# Side-chain substitutions in an antibody Fv designed against an AsnC/Lrp domain protein

The target was the transcription regulator AsnC/Lrp ligand binding domain-containing protein from Candidatus Lokiarchaeota.

Target sequence: MEKIKMSTQDKVVAFILLVTDSVATQQIFHDVKKMDKVKEAHMIYGDYDLIIKVELNNLQEMTAFMMQLRKDFAVKKSSTLITLSEGNSS

Starting Fv, numbered sequentially along each chain: VH: EVQLVESGGVVVQPGGSLRLSCAASGFTFSDQSMSWVRQAPGKGLEWVSLIARSGSNSYYADSVKGRFTISRDNSKNSLYLQMSSLRAEDTALYYCASTPSYLYRGSPYQKDVWGKGTTVTVSS VL: DIQMTQSPSSLSASVGDRVTITCQASQVILFLLNWYQQKPGKAPKLLIYDASNLYTGVPSRFSGSGSGTDFTFTISSLQPEDIATYYCQQSDEIPYTFGPGTKVDIK

This is the structural model for those sequences.
């Protein structure tokens, strides 16, 4: 990590899949949409209940986001998919 | 006016119980994670407990686990701390505070708000 | 639990002096470290969040830096109204422990 130079303009774009308590999913969905770092959120069918798209400044912020998300919400399982590019924005 | 007003602090005997209340006004209470923070006379700040915006998750310092229960009623803009099995070391000024979260720090609704505190004295 | 220490425990400085306070965590934490100011008889106020970000309305003479285990808080030019006790607090891992505080006085 110390040897990796990260540009202040290089954003991390990730999709986070969440398994939540079924009684809490709608409330979590509404709460995550209020976060400035969350660009999209959807309730979904399948093995996961929520998918959210986040844009962060670096991987350290990604780590902090996930740790705080798990503390603020009853997340049973998560899977983080980091894009290989800055996303679709110029 | 944005404010938090704590109440319920009194002198109680060891082993006793007490409920603290905190009334919020001037901001959207349901958007804030809330904490209790205490300060013993002449001492530093000690984090006691945190409750998420919806009330779905609550957390405690080890020194109070099993004895204290944090709760909130968003319809009444109120935060509570139910205290039981009180000990002399629980003697402190208890602050109610909104807790800005990393998750919401771009949001116009995340604020740093503290009350003036309410004093709990545990003495025989 | 993460133990937080602060250095020095107290200091006395002249108006206009640069003041530096350090805070150390007992284990590596991310940048999730806050600095609070508490004046006598008053509730704490947030000055710096996430190691280096100035909270809204806080004067620019206050700053913070650091990561990992070692964090620094600086007042670039001490003012009379800065007499207070300053606390660091980590918000990386529950419980969100405070440092013991650093008392700052004007001599």
């Amino acid at each position: 990590m110390e040897k990796i130079k990260m540009s202040t303009q290089d954003k991390v774009v990730a999709f986070i899949l969440l398994v939540t308590d079924s009684v809490a999913t709608q409330q979590i969905f509404h709460d995550v949409k209020k976060m400035d770092k969350v660009k999209e959120a959807h309730m979904i069918y399948g093995d996961y209940d929520l998918i959210i798209k986040v844009e962060l400044n670096n991987l350290q912020e990604m780590t902090a986001f996930m740790m705080q998300l798990r503390k603020d919400f009853a997340v049973k399982k998560s899977s983080t998919l980091i894009t290989l590019s800055e996303g679709n924005s110029s | 006016e944005v404010q938090l007003v704590e109440s319920g602090g009194v002198v109680v005997q060891p082993g006793g119980s007490l409920r603290l209340s905190c009334a919020a006004s001037g901001f959207t209470f349901s958007d804030q994670s809330m904490s209790w923070v205490r300060q013993a006379p002449g001492k530093g700040l000690e984090w006691v407990s945190l409750i998420a915006r919806s009330g779905s998750n609550s957390y405690y310092a080890d020194s109070v686990k099993g004895r204290f229960t944090i709760s909130r009623d968003n319809s009444k803009n109120s935060l509570y701390l139910q205290m039981s099995s009180l000990r002399a070391e629980d003697t402190a000024l208890y602050y109610c505070a909104s807790t800005p979260s990393y998750l919401y720090r771009g949001s116009p609704y995340q604020k740093d708000v503290w009350g003036k505190g309410t004093t709990v004295t545990v003495s025989s | 639990d993460i133990q937080m220490t602060q250095s020095p425990s107290s200091l006395s400085a002249s108006v206009g002096d640069r003041v530096t306070i350090t805070c150390q965590a007992s284990q590596v934490i991310l940048f999730l470290l806050n600095w609070y100011q508490q004046k006598p008889g008053k509730a704490p106020k947030l000055l710096i969040y996430d190691a280096s970000n100035l909270y809204t309305g806080v004067p620019s003479r206050f700053s913070g830096s650091g990561s990992g285990t070692d964090f620094t808080f600086t007042i670039s030019s001490l003012q009379p109204e800065d007499i207070a006790t300053y606390y660091c607090q980590q918000s990386d891992e529950i419980p969100y422990t405070f440092g013991p505080g650093t008392k700052v006085d004007i001599k």

All structures and binding changes described here were predicted by a computational model, not observed experimentally.

## CDR-L1 and CDR-H3 against the target helices

Design 1 carried light L30M and was predicted to bind about as well as the starting Fv, which served as the template. In CDR-L1, leucine lay against target Gln60, Thr63 and Ala64, and methionine covered the same residues. A flexible nonpolar side chain of similar size apparently did the same job on this helix surface. The template was unchanged.

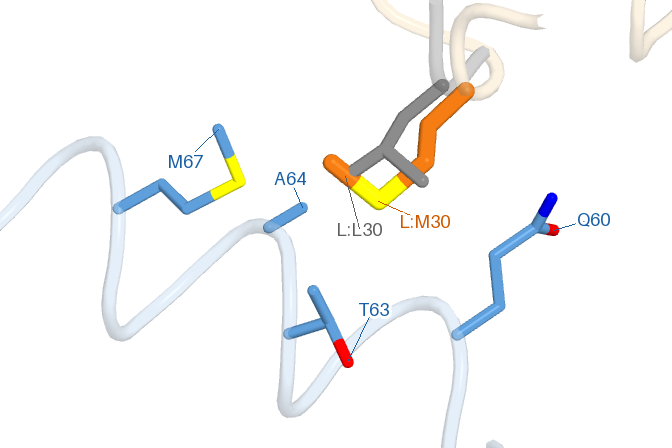
Light L30M is shown with the old side chain in gray, the new one in orange, and target Gln60, Thr63, Ala64 and Met67 in blue. These views use one predicted model apiece and draw its polar contacts as dashes; the description keeps to bonds found in a majority of the models.

Following heavy Y104A, design 2 was expected to bind less tightly than the template. The CDR-H3 tyrosine had rested against target Lys34 and Met35, whereas the alanine variant could not be placed reliably on the target. A methyl group probably could not replace the surface that an aromatic ring offered to these long side chains. Tyrosine was retained.

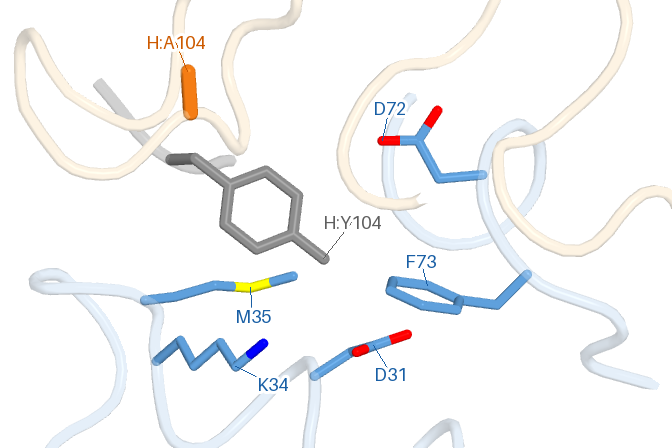
Heavy Y104A is shown with target Asp31, Lys34, Met35, Asp72 and Phe73.

Light F31H made design 3 a far poorer predicted binder than the template. In CDR-L1, Phe31 had covered target Gln60, Glu61 and Ala64, but with histidine the model settled on no dependable arrangement. The smaller, more polar ring may have been a poor match for the alanine methyl group and the neighboring methylenes. The substitution was discarded.

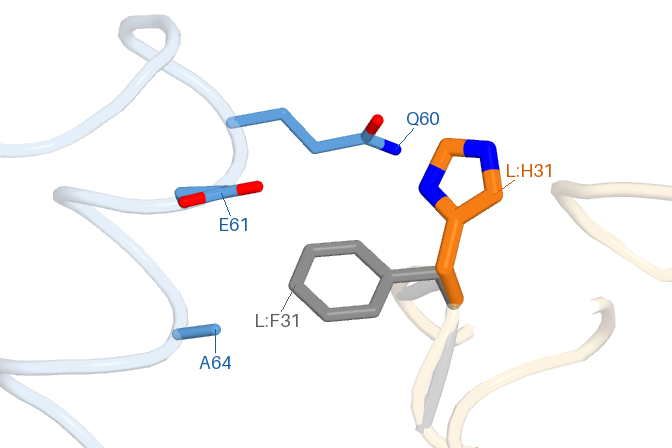
Light F31H is overlaid on the template's pose beside target Gln60, Glu61 and Ala64.

For light F31N, in design 4, the result was much weaker predicted binding. The phenyl ring that had met target Gln60, Glu61 and Ala64 gave way to a short amide, and the binding mode became uncertain. As with histidine, hydrogen-bonding capacity seemed no substitute for a broad nonpolar face, despite the polar residues in this patch. Phenylalanine stayed.

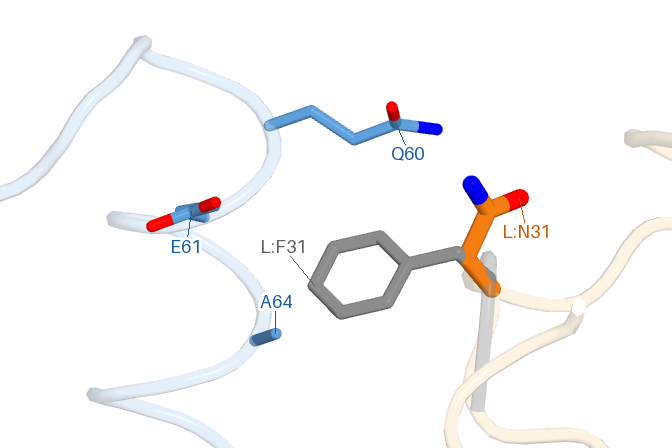
Light F31N is overlaid on the template's pose beside target Gln60, Glu61 and Ala64.

## CDR-H1 and CDR-L1

After heavy D31I, design 5 was predicted to hold the target less tightly than the template. This CDR-H1 aspartate had formed a salt bridge with target Lys34, and the isoleucine variant yielded no trustworthy complex. Losing the negative charge may have mattered all the more because heavy Arg53 placed a positive charge near the same lysine. The substitution was not kept.

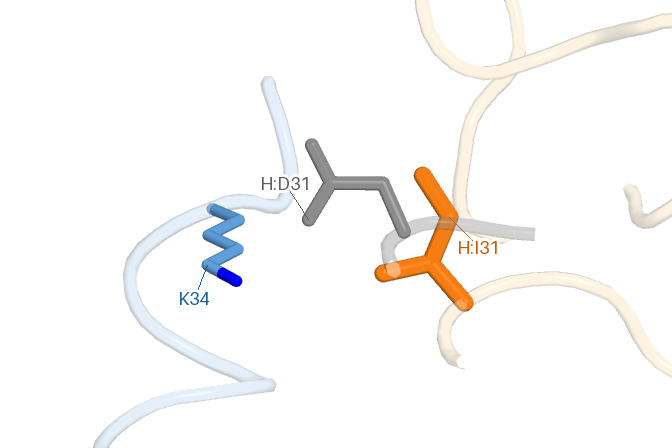
Heavy D31I is shown with target Lys34.

Heavy S33N made design 6 a better predicted binder than the template. Serine at this CDR-H1 position had no persistent contact with the target, whereas asparagine formed a hydrogen bond to target Asp72. The longer side chain presumably brought a donor within reach of a carboxylate that heavy Ser101 already engaged. Design 6 became the template.

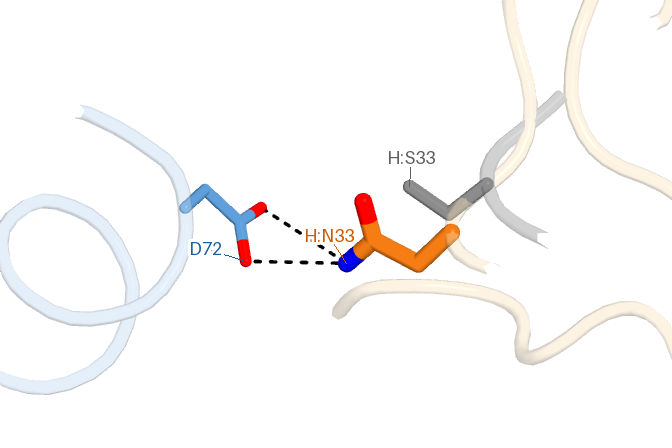
Heavy S33N is shown with target Asp72.

The outcome of light F31I, in design 7, was a large loss of predicted binding. No reliable placement emerged to show whether isoleucine could cover target Gln60, Glu61 and Ala64 as phenylalanine had. Taken with the histidine and asparagine variants, this suggested that hydrophobicity alone was insufficient and that the size and flat shape of the phenyl ring also mattered. The template was unchanged.

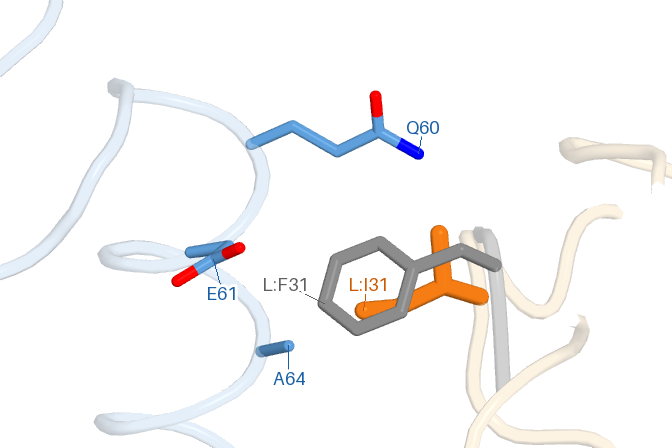
Light F31I is shown with target Gln60, Glu61 and Ala64.

Following heavy N33I, design 8 was expected to bind far less tightly than the template. Isoleucine could not supply the hydrogen bond to target Asp72, and the complex was no longer modelled with confidence. A branched hydrocarbon beside a carboxylate may also have crowded it or kept water from it, costs that the small, polar serine would have avoided. Asparagine was retained.

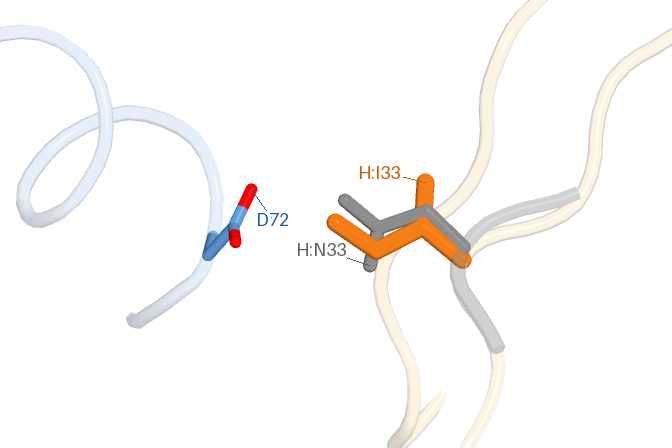
Heavy N33I is overlaid on the template's pose beside target Asp72.

## Arginines of CDR-H3 and CDR-H2

Heavy R105S made design 9 a much poorer binder than the template in the predictions. The CDR-H3 arginine had only grazed target Asp36 and Lys37, yet the serine variant had no well-defined position on the target. Such marginal contacts did not explain so large an effect. The substitution was rejected.

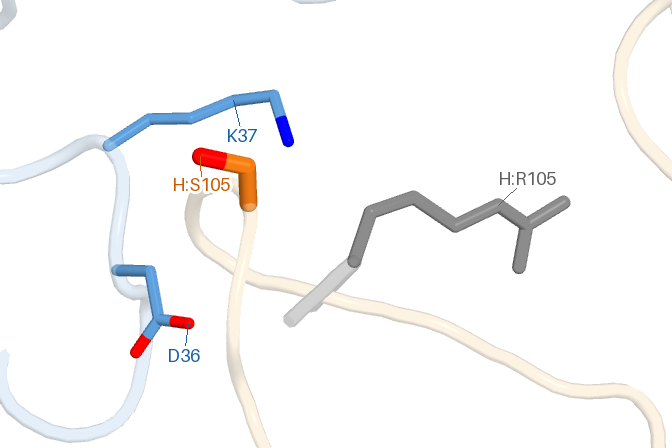
Heavy R105S is overlaid on the template's pose beside target Asp36 and Lys37.

For heavy R105E, in design 10, the computed result was far weaker binding. Arginine's glancing approach to target Asp36 and Lys37 gave way to an unresolved binding mode. Repulsion from target Asp36 could not be the whole reason, since neutral serine had also fared badly. Arginine may instead have contributed longer-range attraction or supported the shape of the loop, and it was kept.

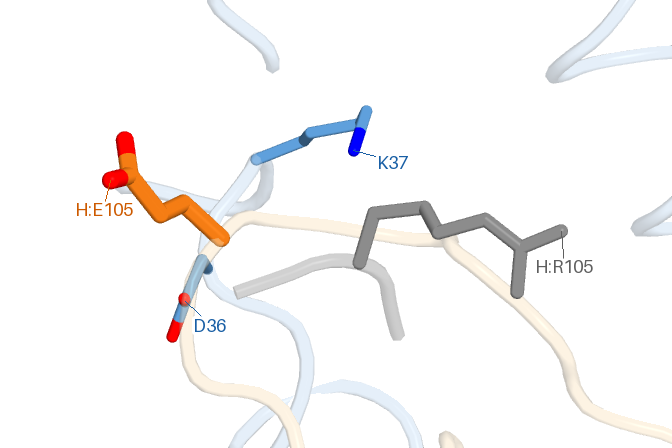
Heavy R105E is overlaid on the template's pose beside target Asp36 and Lys37.

After heavy R53K, design 11 was predicted to bind less tightly. In the template, this CDR-H2 arginine formed a salt bridge with target Asp31 while lying near the like charge of target Lys34. Lysine instead lay against target Asp72 and paired with its charge, and the Fv bound in a different pose. Positive charge alone thus seemed insufficient to preserve the arrangement, which may have depended on arginine's reach and forked guanidinium group. Arginine stayed.

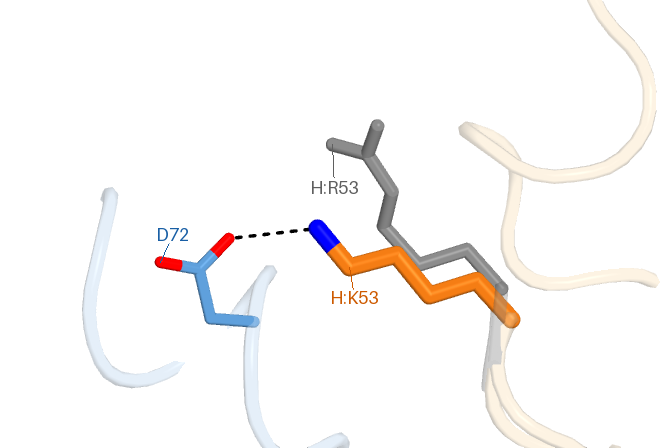
Heavy R53K is shown near target Asp72, with the template laid onto the new pose.

## Aromatic residues of CDR-H3 and the edge of CDR-H2

Heavy Y104F made design 12 a better predicted binder than the template. Phenylalanine preserved the ring's contacts with target Lys34 and Met35, and the adjacent heavy Leu103 gained a contact with target Phe73. Together with the alanine variant, this implied that the ring was the useful part, and that removing its hydroxyl perhaps let the loop settle more closely into nonpolar surroundings. Design 12, carrying heavy S33N/Y104F, became the template.

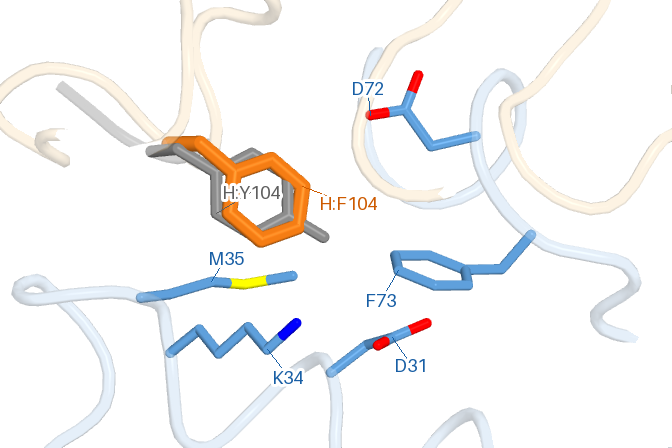
Heavy Y104F is shown with target Asp31, Lys34, Met35, Asp72 and Phe73.

The result of heavy S56I, in design 13, was poorer predicted binding. The CDR-H2 serine had only skirted target Asp72, Phe73 and Ala74, whereas isoleucine pressed against Ala74. The added contact did not account for the decline, although a bulky, β-branched residue may have strained the antibody loop. Serine was retained.

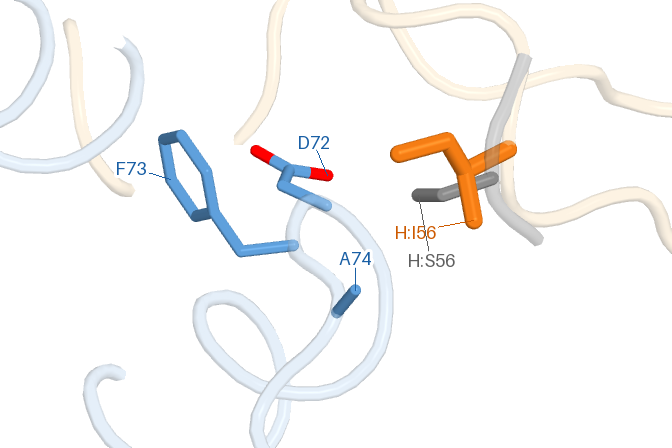
Heavy S56I is shown with target Asp72, Phe73 and Ala74.

Following heavy Y102W, design 14 was expected to bind less tightly than the template. The CDR-H3 tyrosine had nestled against target Lys37, Ala64 and Phe65 and formed a hydrogen bond with Glu61. Tryptophan touched all these residues but lacked the hydrogen bond, and heavy Leu103 lost its contact with target Phe73. The larger ring may therefore have disturbed the fit of its neighbor as well as giving up a polar interaction. The template was unchanged.

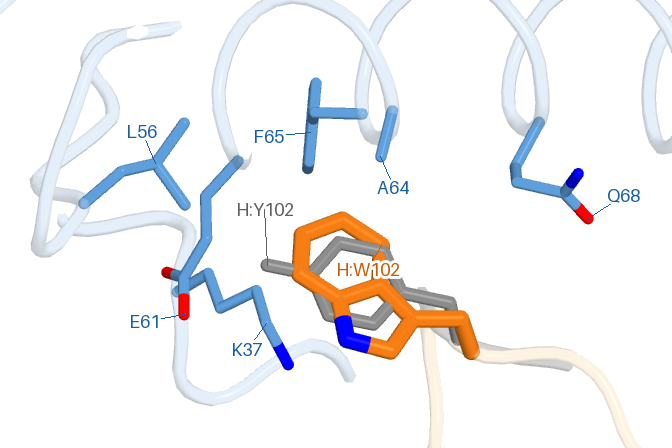
Heavy Y102W is shown with target Lys37, Leu56, Glu61, Ala64, Phe65 and Gln68.

## CDR-L1 and CDR-L3

Light F31H, now on the heavy S33N/Y104F template, made design 15 a far poorer predicted binder. Replacing the phenyl ring over target Gln60, Glu61 and Ala64 again left the complex without a dependable geometry. The heavy-chain gains had apparently not relieved the dependence on this light-chain contact, and phenylalanine was kept.

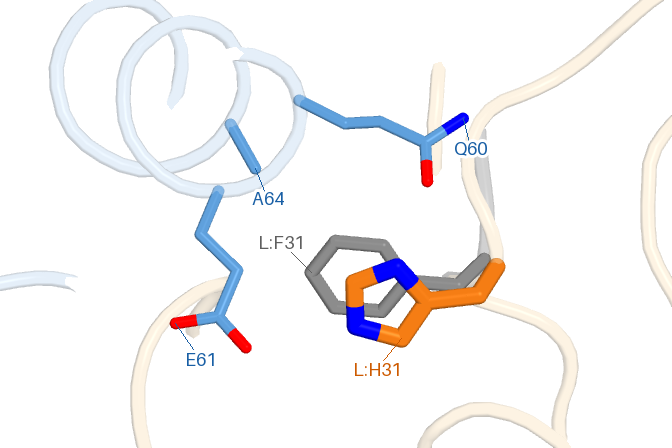
Light F31H is overlaid on the template's pose beside target Gln60, Glu61 and Ala64.

For light L30Y, in design 16, the prediction was a large drop in binding. Leucine lay against target Thr63 and Ala64 in this template, while the tyrosine variant could not be positioned with any certainty. Because methionine had been tolerated earlier, the site probably accommodated a medium aliphatic chain more readily than a large, rigid ring with a polar tip. Leucine stayed.

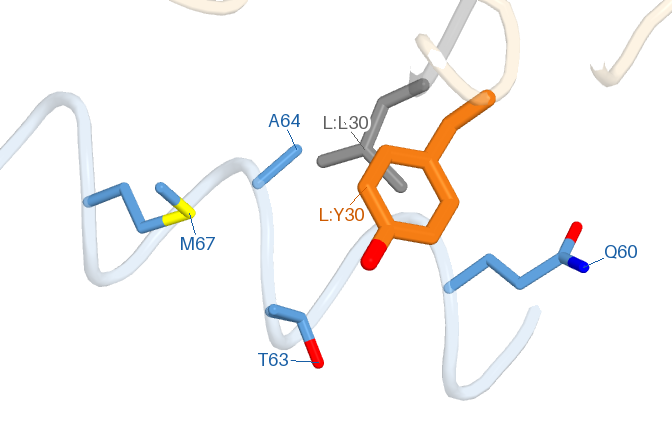
Light L30Y is shown with target Gln60, Thr63, Ala64 and Met67.

After light Y96E, design 17 was predicted to bind more tightly than the template. The CDR-L3 tyrosine had formed a hydrogen bond with target Lys71, and glutamate replaced it with a salt bridge. Hydrogen bonds were lost elsewhere, between heavy Tyr102 and target Glu61 and between the backbone of light Asp92 and target Lys71. The new charge pair apparently outweighed these losses, and the substitution was adopted.

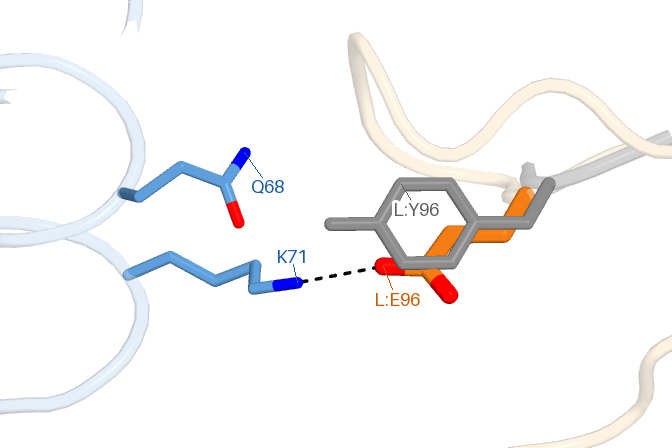
Light Y96E is shown with target Gln68 and Lys71.

## The interface as a whole

Design 17 was the best overall, combining heavy S33N/Y104F with light Y96E. It was predicted to bind far better than the starting Fv, and its interface was modelled with confidence.

Sequence of design 17: VH: EVQLVESGGVVVQPGGSLRLSCAASGFTFSDQNMSWVRQAPGKGLEWVSLIARSGSNSYYADSVKGRFTISRDNSKNSLYLQMSSLRAEDTALYYCASTPSYLFRGSPYQKDVWGKGTTVTVSS VL: DIQMTQSPSSLSASVGDRVTITCQASQVILFLLNWYQQKPGKAPKLLIYDASNLYTGVPSRFSGSGSGTDFTFTISSLQPEDIATYYCQQSDEIPETFGPGTKVDIK

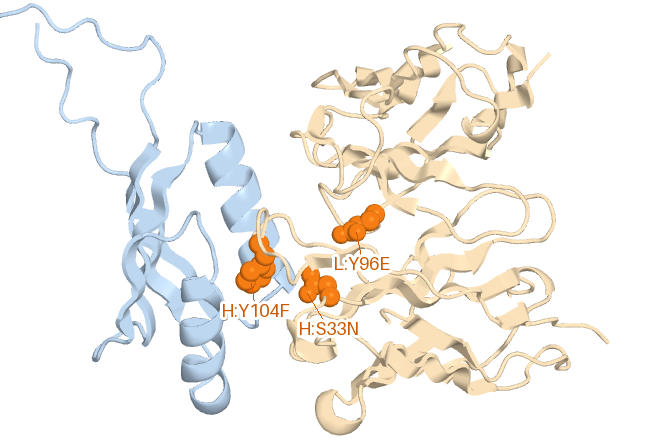
The whole complex is shown with the target in pale blue, the binder in pale orange, and the side chains of heavy S33N/Y104F and light Y96E as orange spheres.

The predictions favored a largely nonpolar center supplied by CDR-H3. Heavy Leu103 lay among target Met35, Phe65, Gln68, Leu69, Asp72 and Phe73, although it was never varied. Beside it, tyrosine was preferred to tryptophan at heavy 102, and phenylalanine did best at heavy 104, against target Lys34, Met35 and Phe73. The target helix around Ala64 called for phenylalanine at light 31 and a medium aliphatic residue, leucine or methionine, at light 30.

Around this center, the predictions favored complementary partners for the target's charges: aspartate at heavy 31 for target Lys34, asparagine at heavy 33 for target Asp72, arginine at heavy 53 for target Asp31, and glutamate at light 96 for target Lys71. They also favored arginine at heavy 105, for reasons its contacts did not reveal. They disfavored giving up the phenyl ring at light 31 or heavy 104, enlarging light 30 or heavy 102 with a bulky ring, exchanging heavy Arg53 for lysine, and putting isoleucine in place of the small polar residues at heavy 31, 33 or 56.